# Mutating a minibinder against a Rhabditida NAD_binding_2 domain-containing protein

Target sequence: MSFDEKDKADIAVIGLAVMGQNLILNMLEKGFVVCVYNRTVSKVDDFLANEGKGLRALGAHSLSELAEVLKKPRRIMLMVKAGQPVDAMISSILPFLDRGDIIIDGGNSEYTDTARRCTELKEKNIRFVGCGVSGGEEGTVLRFTVSCSAM

Starting binder sequence: DVVTVGGLTTSDIRDPSDEEAINEFLEAIKNGEGEQELVIHVKKSKKETIDLYVNQLFRILDALDEAEKQ

In silico complex, binder last:
Amino acid sequence: MSFDEKDKADIAVIGLAVMGQNLILNMLEKGFVVCVYNRTVSKVDDFLANEGKGLRALGAHSLSELAEVLKKPRRIMLMVKAGQPVDAMISSILPFLDRGDIIIDGGNSEYTDTARRCTELKEKNIRFVGCGVSGGEEGTVLRFTVSCSAM
Amino acid sequence: DVVTVGGLTTSDIRDPSDEEAINEFLEAIKNGEGEQELVIHVKKSKKETIDLYVNQLFRILDALDEAEKQ
């Protein structure tokens, strides 16, 4: 086991609003190493100094750094507002990804956006998972949509 | 309670602990059988819901890793 591999992150989470932080903390509690990133980079330092203090969270201050600290295949979860922000983040990170890397959209994206993204990313050999959460206290719905390669 | 494979709707309600249906979904992912969808209706606390979400997400990610090796 190389020292480098053992210290790399199992997953990256982009977006440090309440739901993003809750997911990160749950992943850390389960023993995963999590790389955290946010478009407002100072929020990364804030999270690590507060909610993430003493936990196995790594901060990335650029998307290139995020890609460097992840185990391969990379697992990158987007906790950003649905719609154009998701497409913008995908476009920004794609240059740093390799064949077989996985993008996870944790926003509550529309079905048509999810289907389009699956198709577009498949052409680039990048795998895509949509995983939305909807509903209220009594009726929460978890929806996982997975782009599969043709066999 | 029914969890279905192949993009089916929320009308199929199933207990999130129903491993048979979840395993069928995960197996389809491992085999690359087109676009797949899993819908889980959760009547749990926020903490338990997040726990379930993260658990299923990583099972999906592990299945995707297995599919890539094929």

The site on this NAD_binding_2 domain-containing protein had two parts. The target strand around Leu142 and Phe144 paired with the binder's third strand through backbone hydrogen bonds. Beside it, the binder's second helix lay on a hydrophobic surface that included target Leu23, Met27, Met77 and Ile104, bordered by positively charged Lys30, Arg75 and Arg127.

All structures and effects on binding here were computed, not measured. Each candidate was made from, and compared with, the best design so far.

## Tyrosine at 40, isoleucine at 58

With tyrosine in place of Ile40 and isoleucine in place of Phe58, the binder scored level with the starting design. Tyr40 kept the backbone bond to target Leu142 and added packing against Leu142 and Phe144. Ile58 still reached target Phe32 but lost Ile11 and Met27. Gain and loss may have cancelled, and neither mutation was kept.

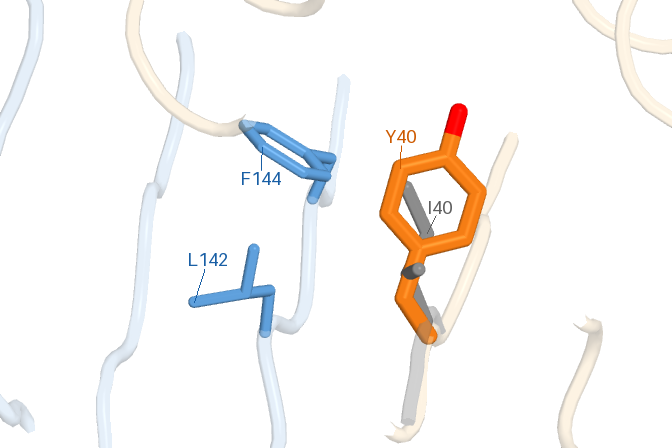
Tyrosine in place of Ile40 near target Leu142 and Phe144, with the old side chain gray, the new one orange and target residues blue. Dashes in these pictures mark polar contacts in a single prediction; the discussion ignores those that don't recur across predictions.

## Isoleucine at 54

Isoleucine in place of Val54 was predicted to be tolerated. The larger helix residue retained target Asn26, Met27 and Lys30 and also reached Leu23. There seemed to be room for another carbon but little reward for it, so valine stayed.

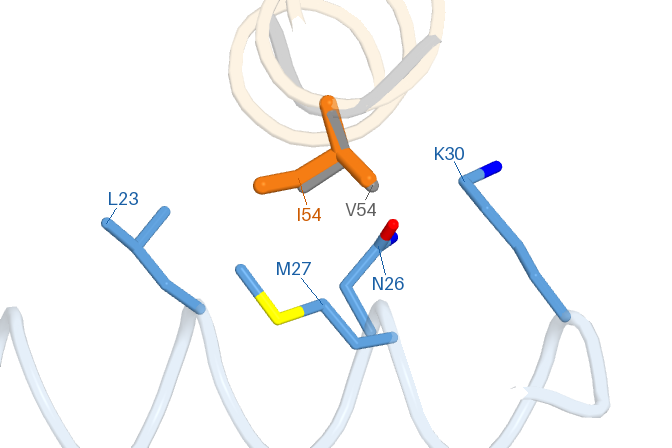
Isoleucine in place of Val54, with target Leu23, Asn26, Met27 and Lys30.

## Alanine at 40, leucine at 58

Alanine in place of Ile40, together with leucine in place of Phe58, was predicted to impair binding and was dropped. The strand's backbone bond survived, but Leu58 lost target Ile11 and Met27, as isoleucine had, and binder Val54 also lost target Met27. Unlike tyrosine, alanine added no packing, which may have left those losses uncompensated.

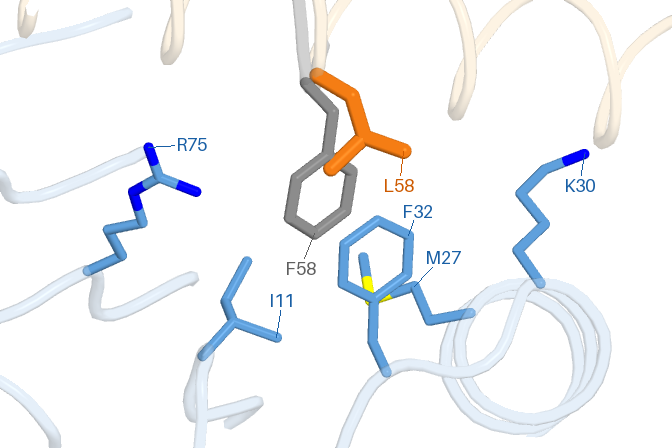
Leucine in place of Phe58, with target Ile11, Met27, Lys30, Phe32 and Arg75.

## Phenylalanine at 29

Phenylalanine in place of Ile29 left predicted binding about the same. Both side chains rested against target Val146 from the binder's first helix. The ring found no new partner and was not kept.

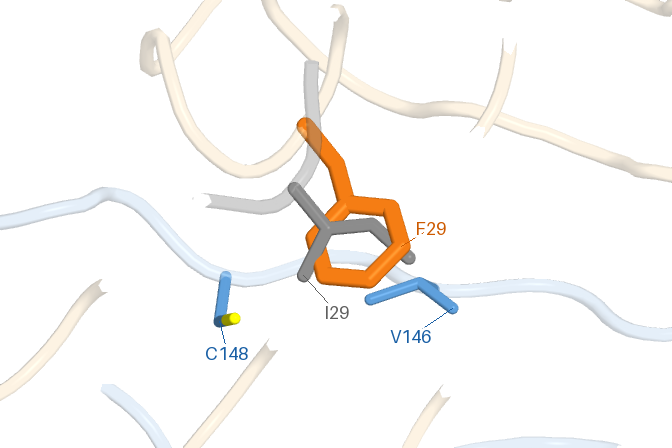
Phenylalanine in place of Ile29, beside target Val146 and Cys148.

## Valine at 33

Valine in place of Glu33 scored on a par with the starting design and was set aside. This loop glutamate had only grazed target Cys148, and valine made no lasting contact, so little was apparently at stake.

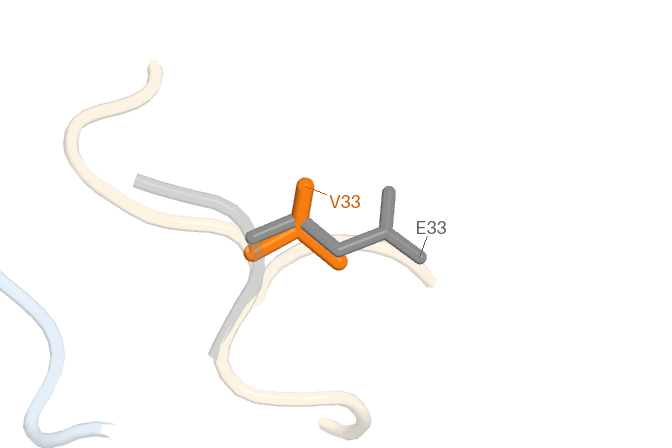
Valine in place of Glu33, with no target residue near enough to draw.

## Aspartate at 55

Aspartate in place of Asn55 was predicted to improve binding. The helix residue's hydrogen bond to target Lys30 became a salt bridge. Aspartate is nearly the size of asparagine, so the added attraction to lysine was the likely reason. Although binder Tyr53 lost its hydrogen bond to the backbone of target Cys131, this became the best design so far.

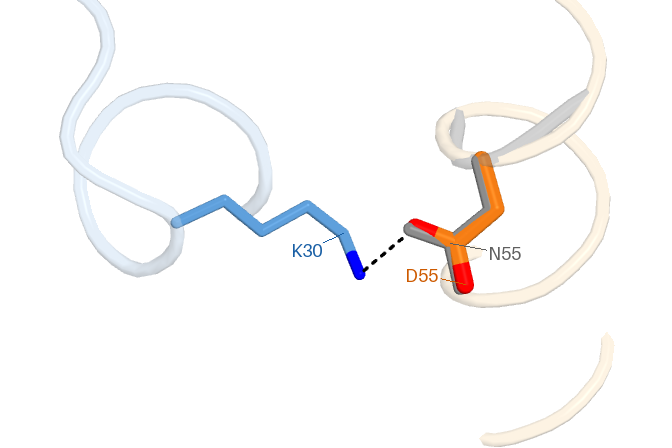
Aspartate in place of Asn55, next to target Lys30.

## Histidine at 42, threonine at 60

The candidate with histidine in place of Val42 and threonine in place of Ile60 scored below the best design so far and was discarded. His42 preserved the contacts with target Thr140 and Leu142. Smaller, more polar Thr60 only brushed target Phe144, where isoleucine had packed, and binder Leu38 lost that ring too. Poorer coverage of Phe144 was a plausible cause, though neither mutation was tested alone.

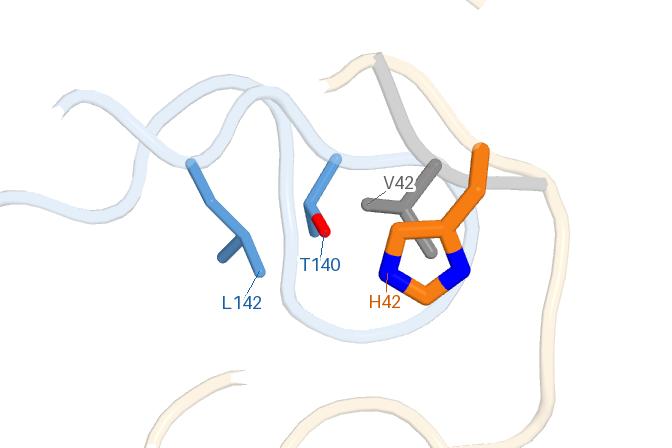
Histidine in place of Val42, with target Thr140 and Leu142.

## Isoleucine at 49, serine at 51

Isoleucine in place of Thr49 and serine in place of Asp51 made the design more likely to bind, by the model. Ile49 presented a more hydrophobic surface to target Thr140. Ser51 hydrogen-bonded to target Lys30, giving up aspartate's salt bridge there and its hydrogen bond to Asn26.

Nearby packing shifted both ways: binder Ile50 gained target Leu23 and binder Ile60 gained target Val146, while binder Val42 and Val54 lost target Leu142 and Lys30, respectively. With binder Asp55 already pairing with the lysine, a second acid may have been dispensable. Both mutations were carried forward, their separate contributions unknown.

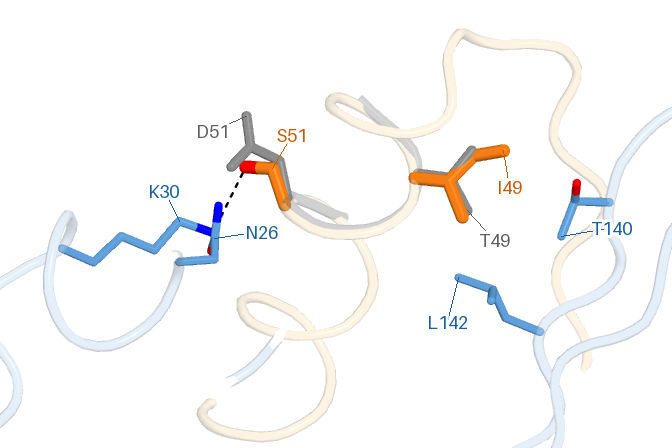
Serine in place of Asp51 and isoleucine in place of Thr49, with target Asn26, Lys30, Thr140 and Leu142.

## Aspartate at 34

Aspartate in place of Gly34 was predicted to be neutral and was not retained. Where the loop glycine had hardly met the target, aspartate formed a salt bridge with Lys122 and a hydrogen bond to the Cys148 backbone. These contacts did not explain the lack of gain.

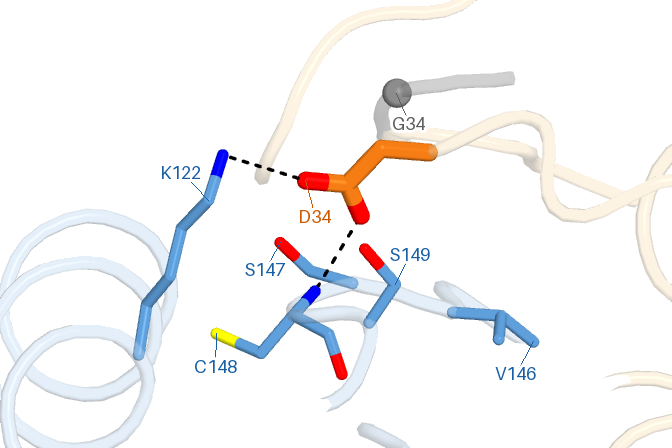
Aspartate in place of Gly34, near target Lys122 and Val146 through Ser149.

## Asparagine at 43

Asparagine in place of Lys43 made little difference to predicted binding. The loop lysine had only skimmed target Glu137, Glu138 and Gly139, forming no salt bridge, and asparagine held no steady contact. Lysine remained.

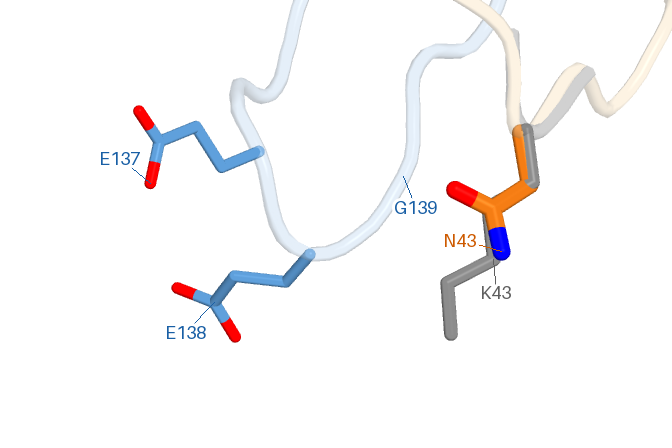
Asparagine in place of Lys43, near target Glu137, Glu138 and Gly139.

## Phenylalanine at 53

Phenylalanine in place of Tyr53 scored about equal to the best design so far. The ring stayed among target Leu23, Met77, Cys131, Val133, Leu142 and Phe144, losing Met19 and gaining Gly132. This suggested that the pocket did not need the hydroxyl, though tyrosine was retained.

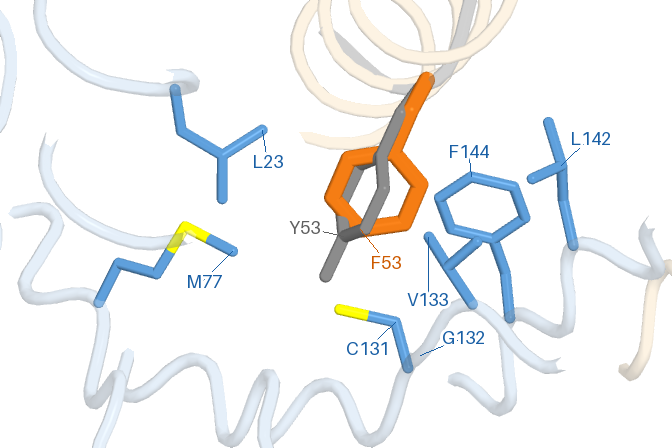
Phenylalanine in place of Tyr53, among target Leu23, Met77, Cys131, Gly132, Val133, Leu142 and Phe144.

## Leucine at 49

Leucine in place of Ile49 was predicted to be damaging. It kept target Thr140 and added Leu142, while binder His41 and Val42 also gained packing, so the contacts did not account for the decline. Isoleucine, which branches closer to the backbone, may simply have fitted better, and it stayed.

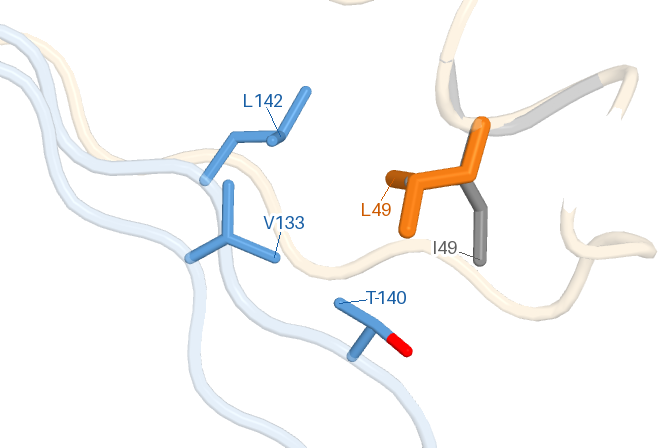
Leucine in place of Ile49, with target Val133, Thr140 and Leu142.

## Lysine at 57, leucine at 60, tyrosine at 64

Combining lysine in place of Leu57, leucine in place of Ile60 and tyrosine in place of Leu64 was predicted to impair binding severely. Lys57 kept target Met77 but exchanged Ile104 for Cys131. Leu60 traded target Val146 for Val129. Tyr64 lost target Ile102 while gaining Val129 and a hydrogen bond to the Phe128 backbone.

Burying a charge without a partner is costly, making Lys57 the leading suspect, but the other two mutations could have contributed. All three were rejected.

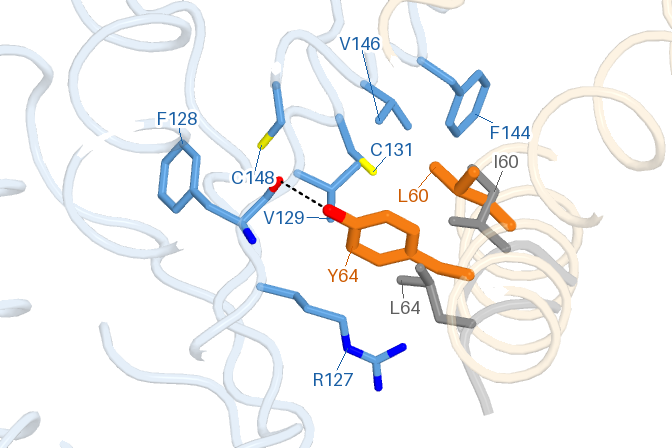
Tyrosine in place of Leu64 and leucine in place of Ile60, with target residues including Arg127, Phe128, Val129, Phe144 and Val146.

## Aspartate at 39, tyrosine at 40

With aspartate in place of Val39 and tyrosine in place of Ile40, the candidate scored far below the best design so far and was dropped. Asp39 gained a salt bridge to target Arg143 and contact with Val141, and Tyr40 again lay against target Leu142 and Phe144. Binder Ile60 lost target Val146, which hardly explained so large a fall. Aspartate's poor suitability for strands may have mattered.

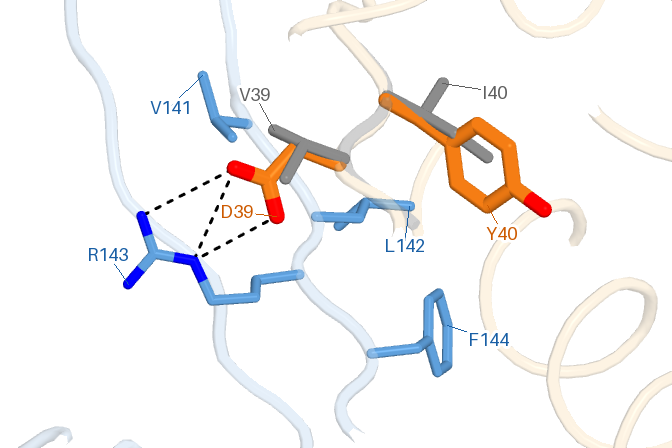
Aspartate in place of Val39 and tyrosine in place of Ile40, along target Val141 through Phe144.

## Isoleucine at 35

Isoleucine in place of Glu35 was predicted to be tolerated but brought no gain and was not kept. Glutamate had made only glancing contact with target Cys118 and Val146, and isoleucine added equally faint contact with Tyr111 and Thr145.

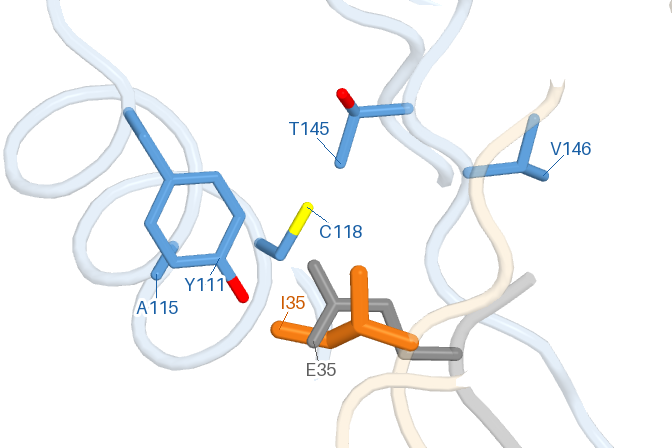
Isoleucine in place of Glu35, near target Tyr111, Ala115, Cys118, Thr145 and Val146.

## Aspartate at 36, isoleucine at 38, threonine at 68

Aspartate in place of Gln36, isoleucine in place of Leu38 and threonine in place of Glu68 left the design less likely to bind, by the model. Both strand positions kept their backbone bonds, and Ile38 picked up packing against target Phe144. Thr68 lost the salt bridge that glutamate had made with target Arg127. That loss, or another aspartate in the strand, could have been responsible. None was adopted.

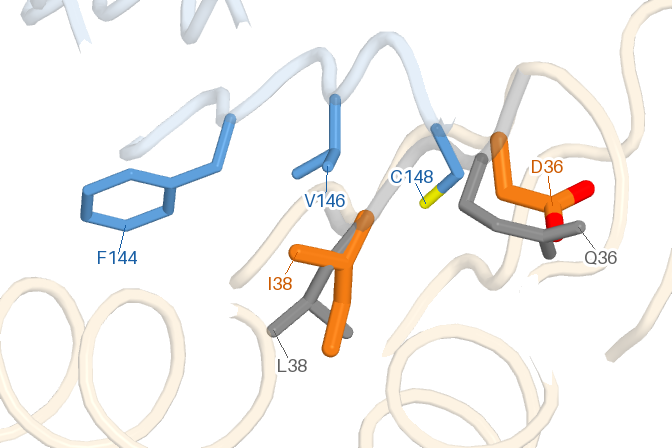
Aspartate in place of Gln36 and isoleucine in place of Leu38, with target Phe144, Val146 and Cys148.

## Alanine at 35, isoleucine at 56, leucine at 68

Alanine in place of Glu35, isoleucine in place of Gln56 and leucine in place of Glu68 were together predicted to be advantageous. Ala35 settled against target Ser147, and Ile56 gave target Phe144 a nonpolar neighbor instead of an amide. Leu68 gave up the salt bridge but, unlike threonine, packed against target Pro73, Gly100 and Arg127. Better hydrophobic matching probably helped, although no single mutation could be credited. All three were carried forward.

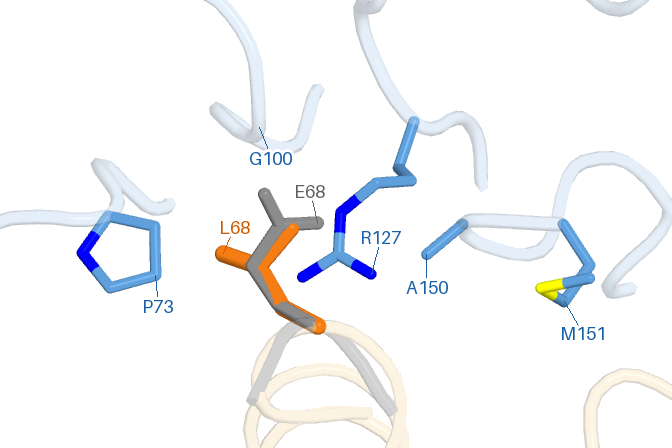
Leucine in place of Glu68, with target Pro73, Gly100, Arg127, Ala150 and Met151.

## Isoleucine at 39, valine at 40, histidine at 42

Isoleucine in place of Val39, valine in place of Ile40 and histidine in place of Val42 were predicted to be highly damaging as a set, and were discarded. Ile39 still lay against target Arg143 and the backbone bonds persisted, but His42 lost valine's packing against target Leu142. That modest change did not fully explain the size of the drop.

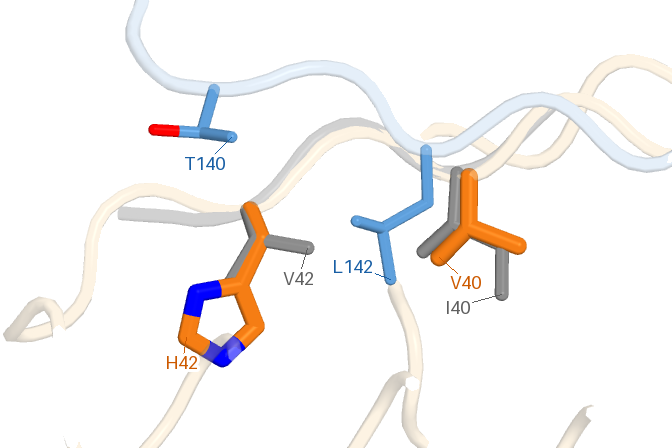
Histidine in place of Val42 and valine in place of Ile40, with target Thr140 and Leu142.

## The final design

The best design overall carried Ala35, Ile49, Ser51, Asp55, Ile56 and Leu68. It scored far above the starting design, and its interface was predicted with confidence.

Final binder sequence: DVVTVGGLTTSDIRDPSDEEAINEFLEAIKNGEGAQELVIHVKKSKKEIISLYVDILFRILDALDEALKQ

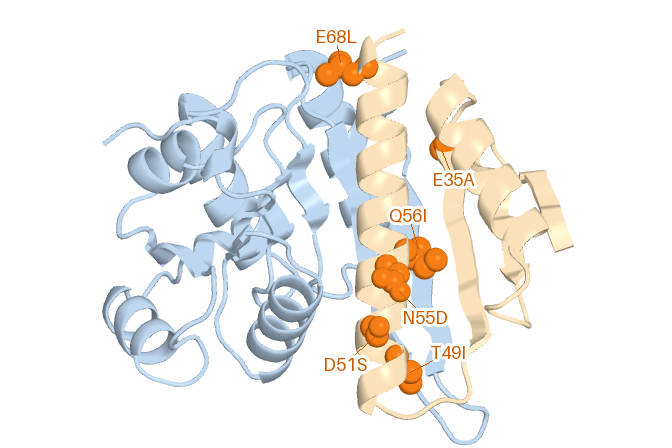
The final complex, with the target pale blue, the binder pale orange and side chains that differ from the start as orange spheres.

## What this target wants from a binder

The predictions favored a helix with a continuous hydrophobic face. At its center were an aromatic ring at binder position 53, either tyrosine or phenylalanine, and valine or isoleucine at 54. Binder Leu57, Phe58, Leu61 and Leu64 covered the adjoining surface, while Ile56 and Ile60 covered target Phe144. Toward the helix ends, isoleucine was preferred to leucine at 49, and leucine at 68 belonged to a favored combination.

At the rim, the model favored an acid at binder position 55 facing target Lys30, the only gain traced to a single mutation. Binder Asp62 paired with target Arg75, and binder Asp65 with target Arg75 and Arg127, though neither acid was varied.

On the strand, binder positions 36, 38, 40 and 42 supplied the backbone pairing, with Glu37 bridging to target Arg143. No candidate that altered binder Leu38, Val39, Ile40 or Val42 improved predicted binding.

The predictions argued for caution with a charge at binder position 57, aspartate at 36 or 39, histidine at 42 and replacement of Ile60, although each was tested only in combination. Loop mutations at 33, 34 and 43 offered little, and extra contacts alone were no guarantee of better predicted binding.